# Nanobody substitutions at a helical face of a plasmid stabilization protein

A glutamate projects from one helix of the plasmid stabilization protein of Candidatus Uhrbacteria, with an isoleucine one turn before it and a histidine one turn after. This protein, possibly shown as a single domain, is the target, and the binder is a nanobody (VHH). Every structure and every effect on binding described here comes from calculation rather than experiment.

Target sequence: MASRLAVAPLALRDTLAIARYIARDNPDAAVSFITALETTGHALAEMSEMGRRLAFQHPALHNVRHMRVSRAFSAYLIFYRPVHKGVEMIRVLHGARDFPSLFKTER

Starting nanobody: EVQLQASGGGLVQPGGSLRLSCAASGISLSSYITSWYRQAPGKQREVVATIFSFGIPIYQDSVEGRFTISRDMAKNTVYLQMNSLKPEDTAVYFCNARLSRNDREQYWGQGTQVTVSS

Here is the predicted structure of the unmutated complex.
Amino acid sequence: MASRLAVAPLALRDTLAIARYIARDNPDAAVSFITALETTGHALAEMSEMGRRLAFQHPALHNVRHMRVSRAFSAYLIFYRPVHKGVEMIRVLHGARDFPSLFKTER
Amino acid sequence: EVQLQASGGGLVQPGGSLRLSCAASGISLSSYITSWYRQAPGKQREVVATIFSFGIPIYQDSVEGRFTISRDMAKNTVYLQMNSLKPEDTAVYFCNARLSRNDREQYWGQGTQVTVSS
């Protein structure tokens, strides 16, 4: 059974920026981050209700949930929404960021 | 049996180019995160390039702009095109594949030597 994991352009940009940031200090940790992210994303694709709904309302974020990246990378959150037979990752952000302000700024 | 067969190493002058290949059997690379690592004498193994299971690459700063990782899914092979080679690129290069759905499943190829010397 193949559930679909889609990656929106901003989520891809987020992922690359984080992986490059980590790689400057520890290239192996960047590979581990990519691995943990894909593993978590596939788990969400299999069970899209695992993540928490957003605590704030925003018209562009209808039906969005979030889940921490697994293992050593739990400071990072995957923001996603259910789609047909899977999920779409829409952002990947550090958990200390101000999410409501960040989504407004990203217009 | 899963095998990763790395090849394409050799002796090259500074500024030269080499293309490394890693042919996979027993797995489909489309489900794997694939990386090239290198290890110079007396140093720890380090990752130089990684390509996500969905085809997007990332590079170590020291090789970005000079190295290109790519895949040919028809041949189930990952490549590392290495241009503008420098003596500090001298190392044994290894390919690695990690299953994107389960980070405990991974495979290593044998090394291929790259020597950059005048």
């Amino acid at each position: 059974m193949a559930s679909r994991l889609a990656v929106a352009p901003l989520a891809l940009r987020d992922t690359l920026a984080i992986a490059r940031y980590i790689a400057r200090d520890n290239p192996d940790a960047a590979v581990s981050f990519i691995t943990a992210l894909e593993t978590t994303g596939h788990a969400l694709a299999e069970m899209s209700e695992m993540g928490r709904r957003l605590a704030f309302q925003h018209p562009a974020l209808h039906n969005v949930r979030h889940m921490r990246v697994s293992r050593a990378f739990s400071a990072y959150l995957i923001f996603y929404r259910p789609v047909h037979k899977g999920v779409e990752m829409i952002r990947v952000l550090h958990g200390a960021r101000d999410f409501p302000s960040l989504f407004k700024t990203e217009r | 049996e899963v095998q990763l067969q790395a090849s394409g190493g050799g002796l090259v002058q500074p500024g030269g180019s080499l293309r490394l290949s890693c042919a996979a059997s027993g797995i489909s690379l489309s489900s794997y995160i694939t990386s090239w690592y290198r290890q110079a004498p007396g140093k720890q193994r380090e990752v130089v390039a990684t390509i996500f299971s969905f085809g997007i690459p990332i590079y170590q700063d020291s090789v970005e702009g000079r190295f290109t990782i790519s895949r040919d899914m028809a041949k189930n092979t990952v490549y590392l095109q290495m241009n503008s080679l420098k003596p500090e690129d001298t190392a044994v290069y290894f390919c690695n594949a990690r299953l994107s759905r389960n980070d405990r499943e991974q495979y290593w190829g044998q090394g291929t030597q790259v020597t950059v010397s005048s």

Residues are numbered sequentially along each chain, not by an antibody convention. All substitutions are in the nanobody. Each variant is built on, and compared with, the best design so far, called the current lead.

## 1. Phe52Pro and Arg101Lys

Phe52Pro in CDR2, combined with Arg101Lys in CDR3, is predicted to be advantageous. The starting nanobody cannot be placed reliably on the target, whereas here Pro52 rests against the target's Ile34 and Lys101 against its His42. The compact proline may fit where a phenyl ring does not, but the two effects cannot be separated. This variant becomes the current lead.

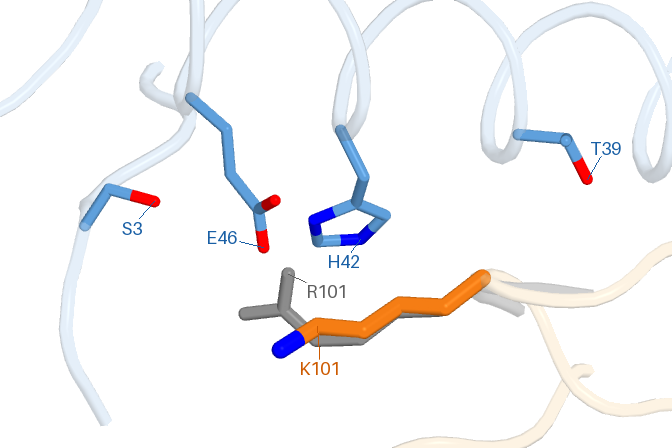
Arg101Lys beside the target's Thr39, His42 and Glu46, with the old side chain gray, the new one orange and target residues blue. Only one of the repeated predictions is pictured each time, with dashes for its possible hydrogen bonds; the discussion ignores those that don't recur across predictions.

## 2. Ser35Val

Ser35Val, in CDR1, is predicted to be strongly advantageous. Serine only grazes the target's Val31, while valine settles against it. Replacing a hydroxyl with a branched hydrocarbon probably gives this nonpolar spot a better-matched partner. Val35 is carried forward in the current lead.

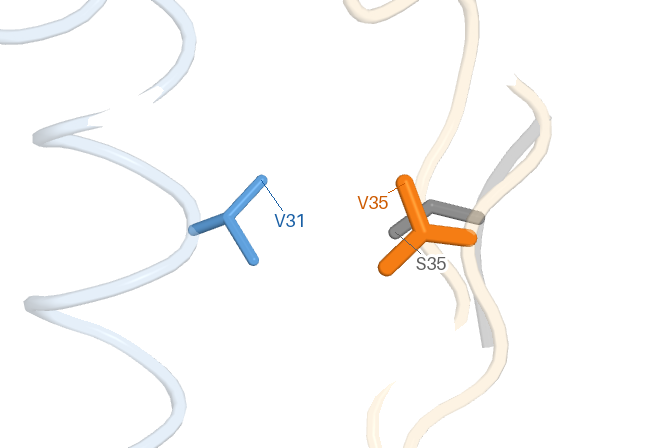
Ser35Val with the target's Val31.

## 3. Phe54Leu and Lys101Ser

Together, Phe54Leu in CDR2 and Lys101Ser in CDR3 are predicted to be tolerated, with essentially no change. Phe54 lies against the target's Leu12 and Glu38; leucine exchanges Leu12 for Val7 and adds a backbone hydrogen bond to Glu38. Ser101 still touches the target's His42, and the binder's Ser100 moves its hydrogen bond from Glu38 to His42. These exchanges may roughly balance, and neither substitution is retained.

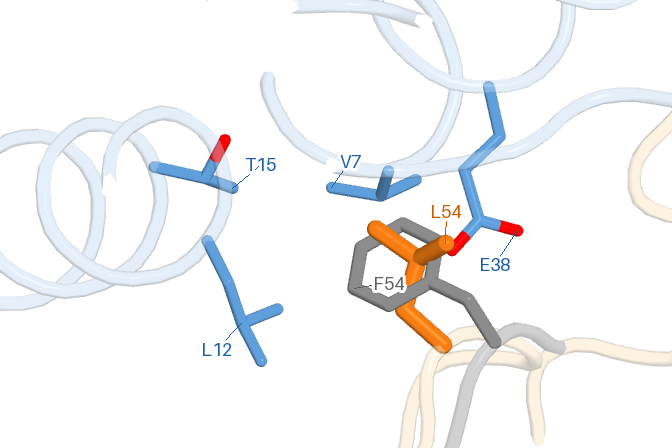
Phe54Leu among the target's Val7, Leu12, Thr15 and Glu38.

## 4. Ser53Met

In CDR2, Ser53Met is predicted to be severely damaging. Ser53 hydrogen-bonds to the target's Glu38 through its backbone and its hydroxyl. Methionine keeps the backbone bond and leans on the glutamate, but offers the carboxylate no side-chain donor, a likely cause of the decline. The binder's Ile58 also leaves the target's Ala19, and Ser100 loses its bond to Glu38. Ser53 stays.

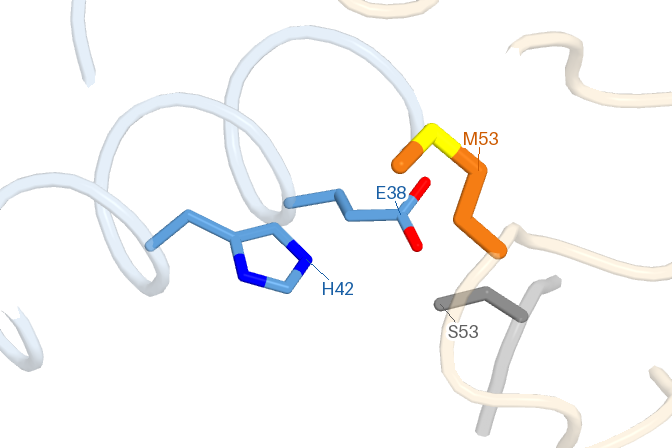
Ser53Met beside the target's Glu38 and His42.

## 5. Arg98Gln

The CDR3 substitution Arg98Gln is predicted to be highly damaging. Arginine only brushes the target's Val31 and Thr35, whereas glutamine forms a hydrogen bond to Thr35. Elsewhere, the binder's Ile58 loses contact with the target's Ala19, hinting at a shifted pose, although the contacts do not explain so large a decline. The current lead keeps Arg98.

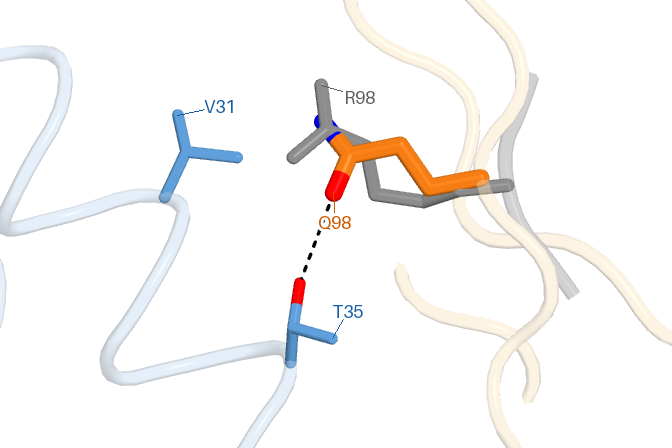
Arg98Gln with the target's Val31 and Thr35.

## 6. Ile58Thr and Arg98Tyr

Pairing Ile58Thr in CDR2 with Arg98Tyr in CDR3 is predicted to be very damaging. In the current lead, Ile58 covers the target's Ala19 and Ile34, and Arg98 skims Val31 and Thr35; the variant has no dependable docked structure. Threonine may be too short and polar for that hydrophobic patch, but the loss of Arg98 could equally be responsible. Both substitutions are dropped.

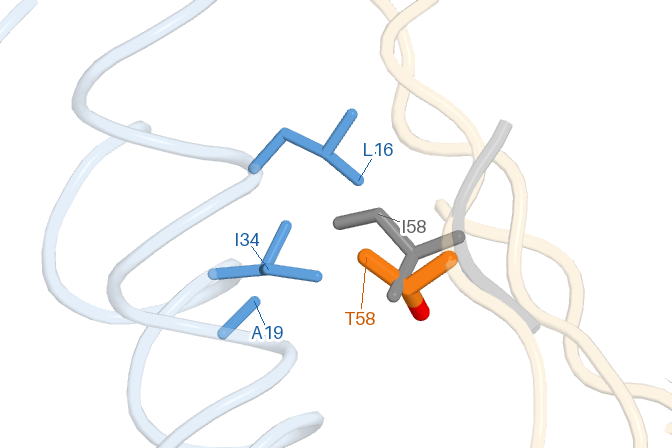
Ile58Thr near the target's Leu16, Ala19 and Ile34.

## 7. Phe54Tyr and Pro57Val

Phe54Tyr and Pro57Val, both in CDR2, are jointly predicted to be strongly damaging. Tyrosine stays against the target's Glu38 but trades Leu12 for Val7, and Val57, like the proline, scarcely reaches the target's Leu16. The binder's Val47 parts from the target's Asp28. These modest shifts leave the result unexplained; an awkwardly placed hydroxyl or the loss of proline's rigidity might contribute. The current lead is unchanged.

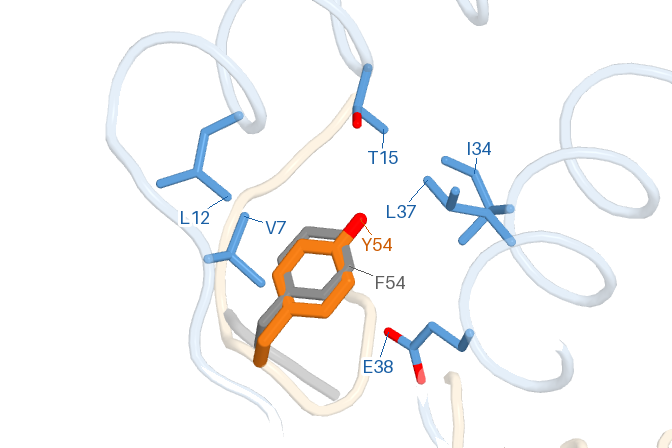
Phe54Tyr surrounded by the target's Val7, Leu12, Ile34 and Glu38.

## 8. Pro57Glu and Ile58Arg

The adjacent CDR2 substitutions Pro57Glu and Ile58Arg are predicted to be severely damaging. The original residues face the target's nonpolar Leu16, Ala19 and Ile34, and after the exchange the nanobody cannot be docked with confidence. Charged groups are costly to bury against hydrocarbon, which may be the reason, though neither substitution is tested alone. Neither is kept.

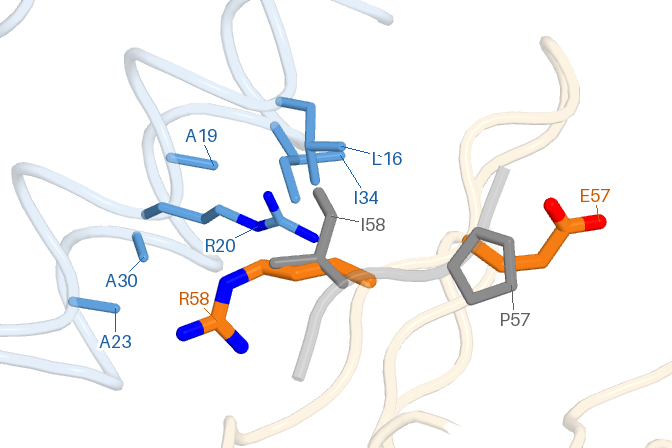
Ile58Arg and Pro57Glu near the target's Leu16, Ala19, Arg20 and Ile34.

## 9. Ser100Tyr

Ser100Tyr, in CDR3, is predicted to be damaging. Tyrosine preserves the backbone hydrogen bond to the target's Thr39 and lies against Glu38 and His42, but lacks serine's hydrogen bond to Glu38. The binder's Val47, Ile58 and Lys101 all lose contacts, while its Tyr37, Phe54 and Arg98 gain others. The ring appears to be accommodated only by rearranging the interface, and Ser100 remains.

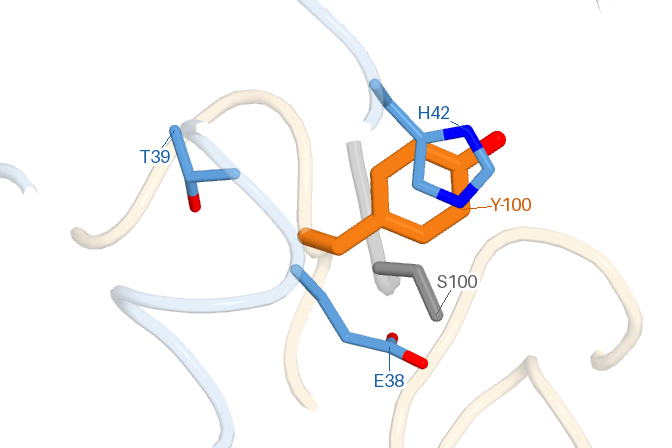
Ser100Tyr with the target's Glu38, Thr39 and His42.

## 10. Pro52Glu

For Pro52Glu in CDR2, the effect is predicted to be highly damaging. Proline sits against the target's Ile34, whereas the glutamate variant yields no trustworthy binding mode. A carboxylate here would lie close to both that hydrophobic residue and the like-charged Glu38 of the target, plausibly a poor match for either. The substitution is discarded.

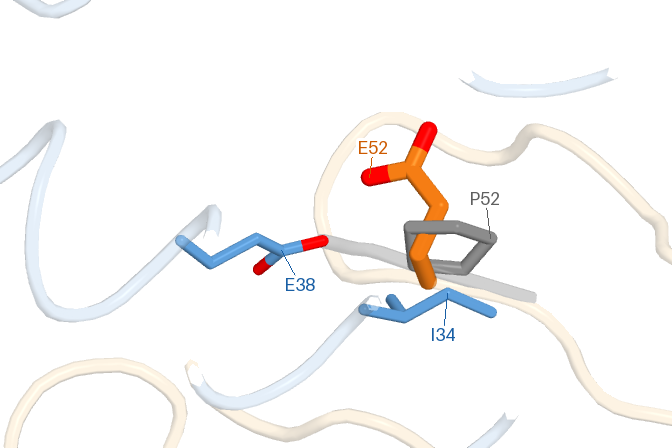
Pro52Glu beside the target's Ile34 and Glu38.

## 11. Ser53Phe

Ser53Phe in CDR2 is predicted to be very damaging. The serine's hydrogen bonds to the target's Glu38 give way to a complex too uncertain to interpret. Like methionine, phenylalanine has no side-chain donor, and its rigid ring may also crowd the glutamate. The current lead keeps its serine.

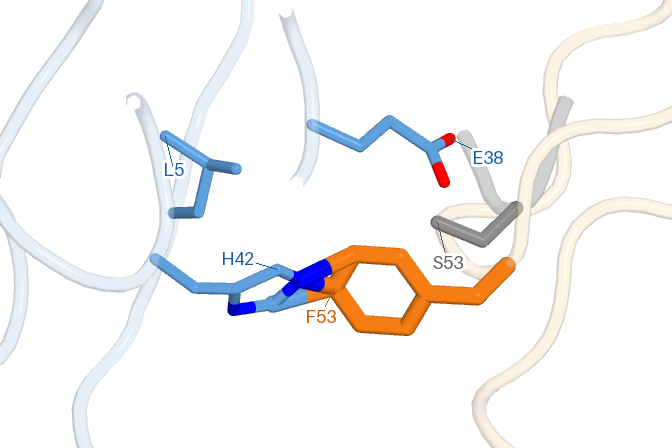
Ser53Phe near the target's Leu5, Glu38 and His42.

## 12. Lys101Tyr

At the CDR3 position 101, Lys101Tyr is predicted to be strongly damaging. Either side chain contacts the target's His42, but with tyrosine the binder's Ser100 loses its hydrogen bond to Glu38 and gains no replacement. Lost positive charge is unlikely to be the whole explanation, since serine is tolerated here in variant 3. The bulky ring may instead disturb the loop. Lys101 is retained.

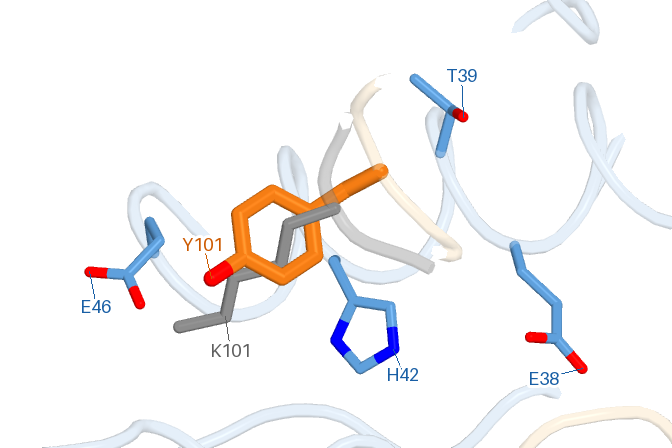
Lys101Tyr among the target's Glu38, Thr39, His42 and Glu46.

## 13. Phe54Leu and Ser100Gly

Combining Phe54Leu in CDR2 with Ser100Gly in CDR3 is predicted to be damaging. Leucine leaves the target's Leu12 for Leu5 and Val7 and adds a backbone hydrogen bond to Glu38. Glycine bonds to the target's Thr39 through its main chain, but gives up serine's contact and hydrogen bond with Glu38. Because Phe54Leu is part of tolerated variant 3, glycine is the likelier cause, although it is not isolated. Neither substitution goes forward.

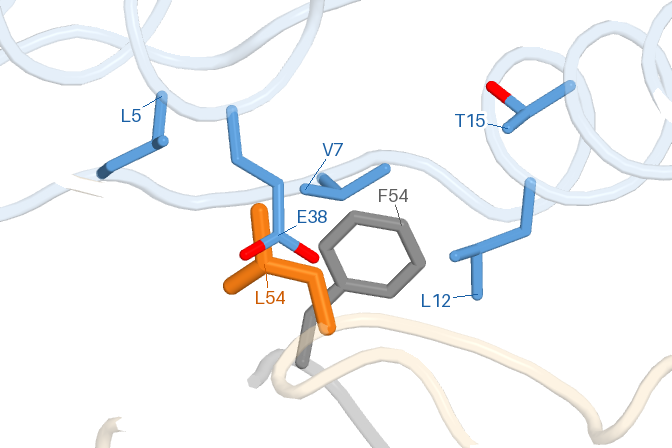
Phe54Leu with the target's Leu5, Val7, Leu12 and Glu38.

## 14. Ser100Leu

Ser100Leu in CDR3 is predicted to be severely damaging. Leucine touches the target's Glu38 and keeps the backbone bond to Thr39, but cannot replace the serine hydroxyl. As with tyrosine, the binder's Val47, Ile58 and Lys101 lose contacts, and gains that include a salt bridge from its Asp61 to the target's Arg20 do not compensate. This position appears to suit a small polar side chain. The current lead stands.

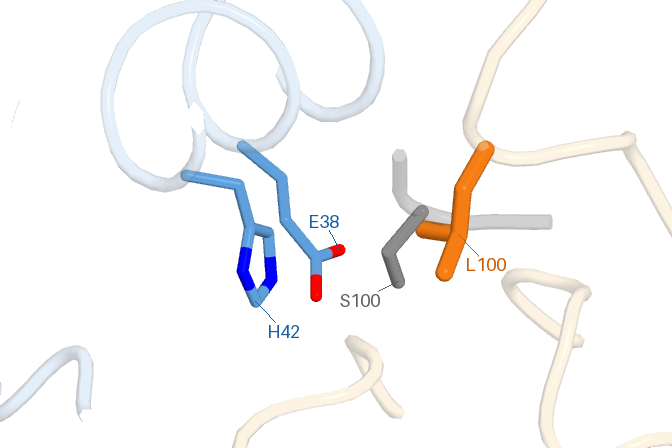
Ser100Leu beside the target's Glu38 and His42.

## 15. Ser53Ile

The CDR2 substitution Ser53Ile is predicted to be highly damaging. The backbone hydrogen bond to the target's Glu38 survives but the side-chain bond does not, while the binder's Ser100 gains a bond to the target's His42. Methionine, phenylalanine and isoleucine all add bulk and remove the hydroxyl, so either feature could underlie their shared outcome. Isoleucine is not adopted.

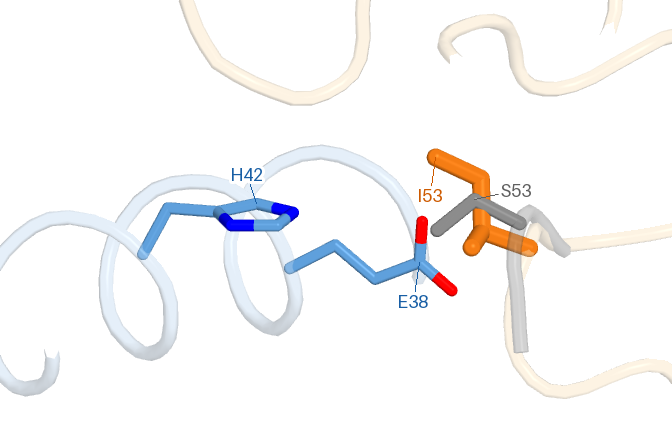
Ser53Ile with the target's Glu38 and His42.

## 16. Pro52Ser

Pro52Ser in CDR2 is predicted to be strongly advantageous. Proline presses on the target's Ile34, whereas serine makes only glancing contact with Ile34 and Glu38. The binder's Ile56 now reaches the target's Thr15 and its Gln60 reaches Pro27, although Ile58 releases Ile34. Ser100 switches its hydrogen bond from Glu38 to His42. A small, uncharged residue without proline's backbone constraint may let the loop seat better. This variant becomes the current lead.

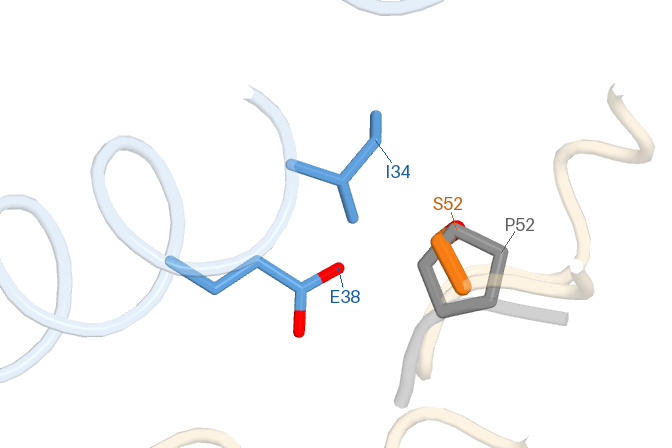
Pro52Ser beside the target's Ile34 and Glu38.

## The final design and what the target favors

Variant 16 is the best design overall. It differs from the start by Ser35Val, Phe52Ser and Arg101Lys, and has a confidently modelled interface with far better predicted binding.

Final nanobody: EVQLQASGGGLVQPGGSLRLSCAASGISLSSYITVWYRQAPGKQREVVATISSFGIPIYQDSVEGRFTISRDMAKNTVYLQMNSLKPEDTAVYFCNARLSKNDREQYWGQGTQVTVSS

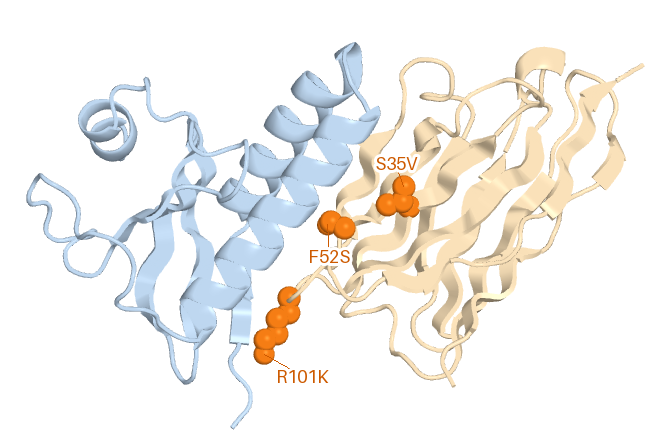
The whole final complex, with the target pale blue, the binder pale orange and side chains that differ from the start shown as orange spheres.

The predictions favor small hydroxyl-bearing residues around the target's Glu38. The binder's Ser53 hydrogen-bonds to it directly, while Ser100 rests against it and bonds to His42 and the Thr39 backbone. Nearby, binder position 52 does best with serine, ahead of proline and far ahead of glutamate.

Along the nonpolar surface, the models favor hydrophobic partners, most clearly the binder's Val35 against the target's Val31, which Val47 and Thr50 also contact. The binder's Ile33 covers Ile34 and Thr35, Phe54 meets Leu5 and Val7, Ile56 lies across Leu12, Thr15 and Leu16, and Ile58 touches Ala19. Modelled salt bridges join the binder's Glu64, Lys101 and Asp103 to the target's Arg20, Glu46 and Arg71, respectively, although their individual value is not established.

The predictions argue against bulky side chains at binder positions 53 and 100, glutamate at 52, tyrosine at 101 and glutamine in place of Arg98. Polar or charged replacements at 57 and 58 also look unfavorable, with the caveat that they appear only in paired substitutions.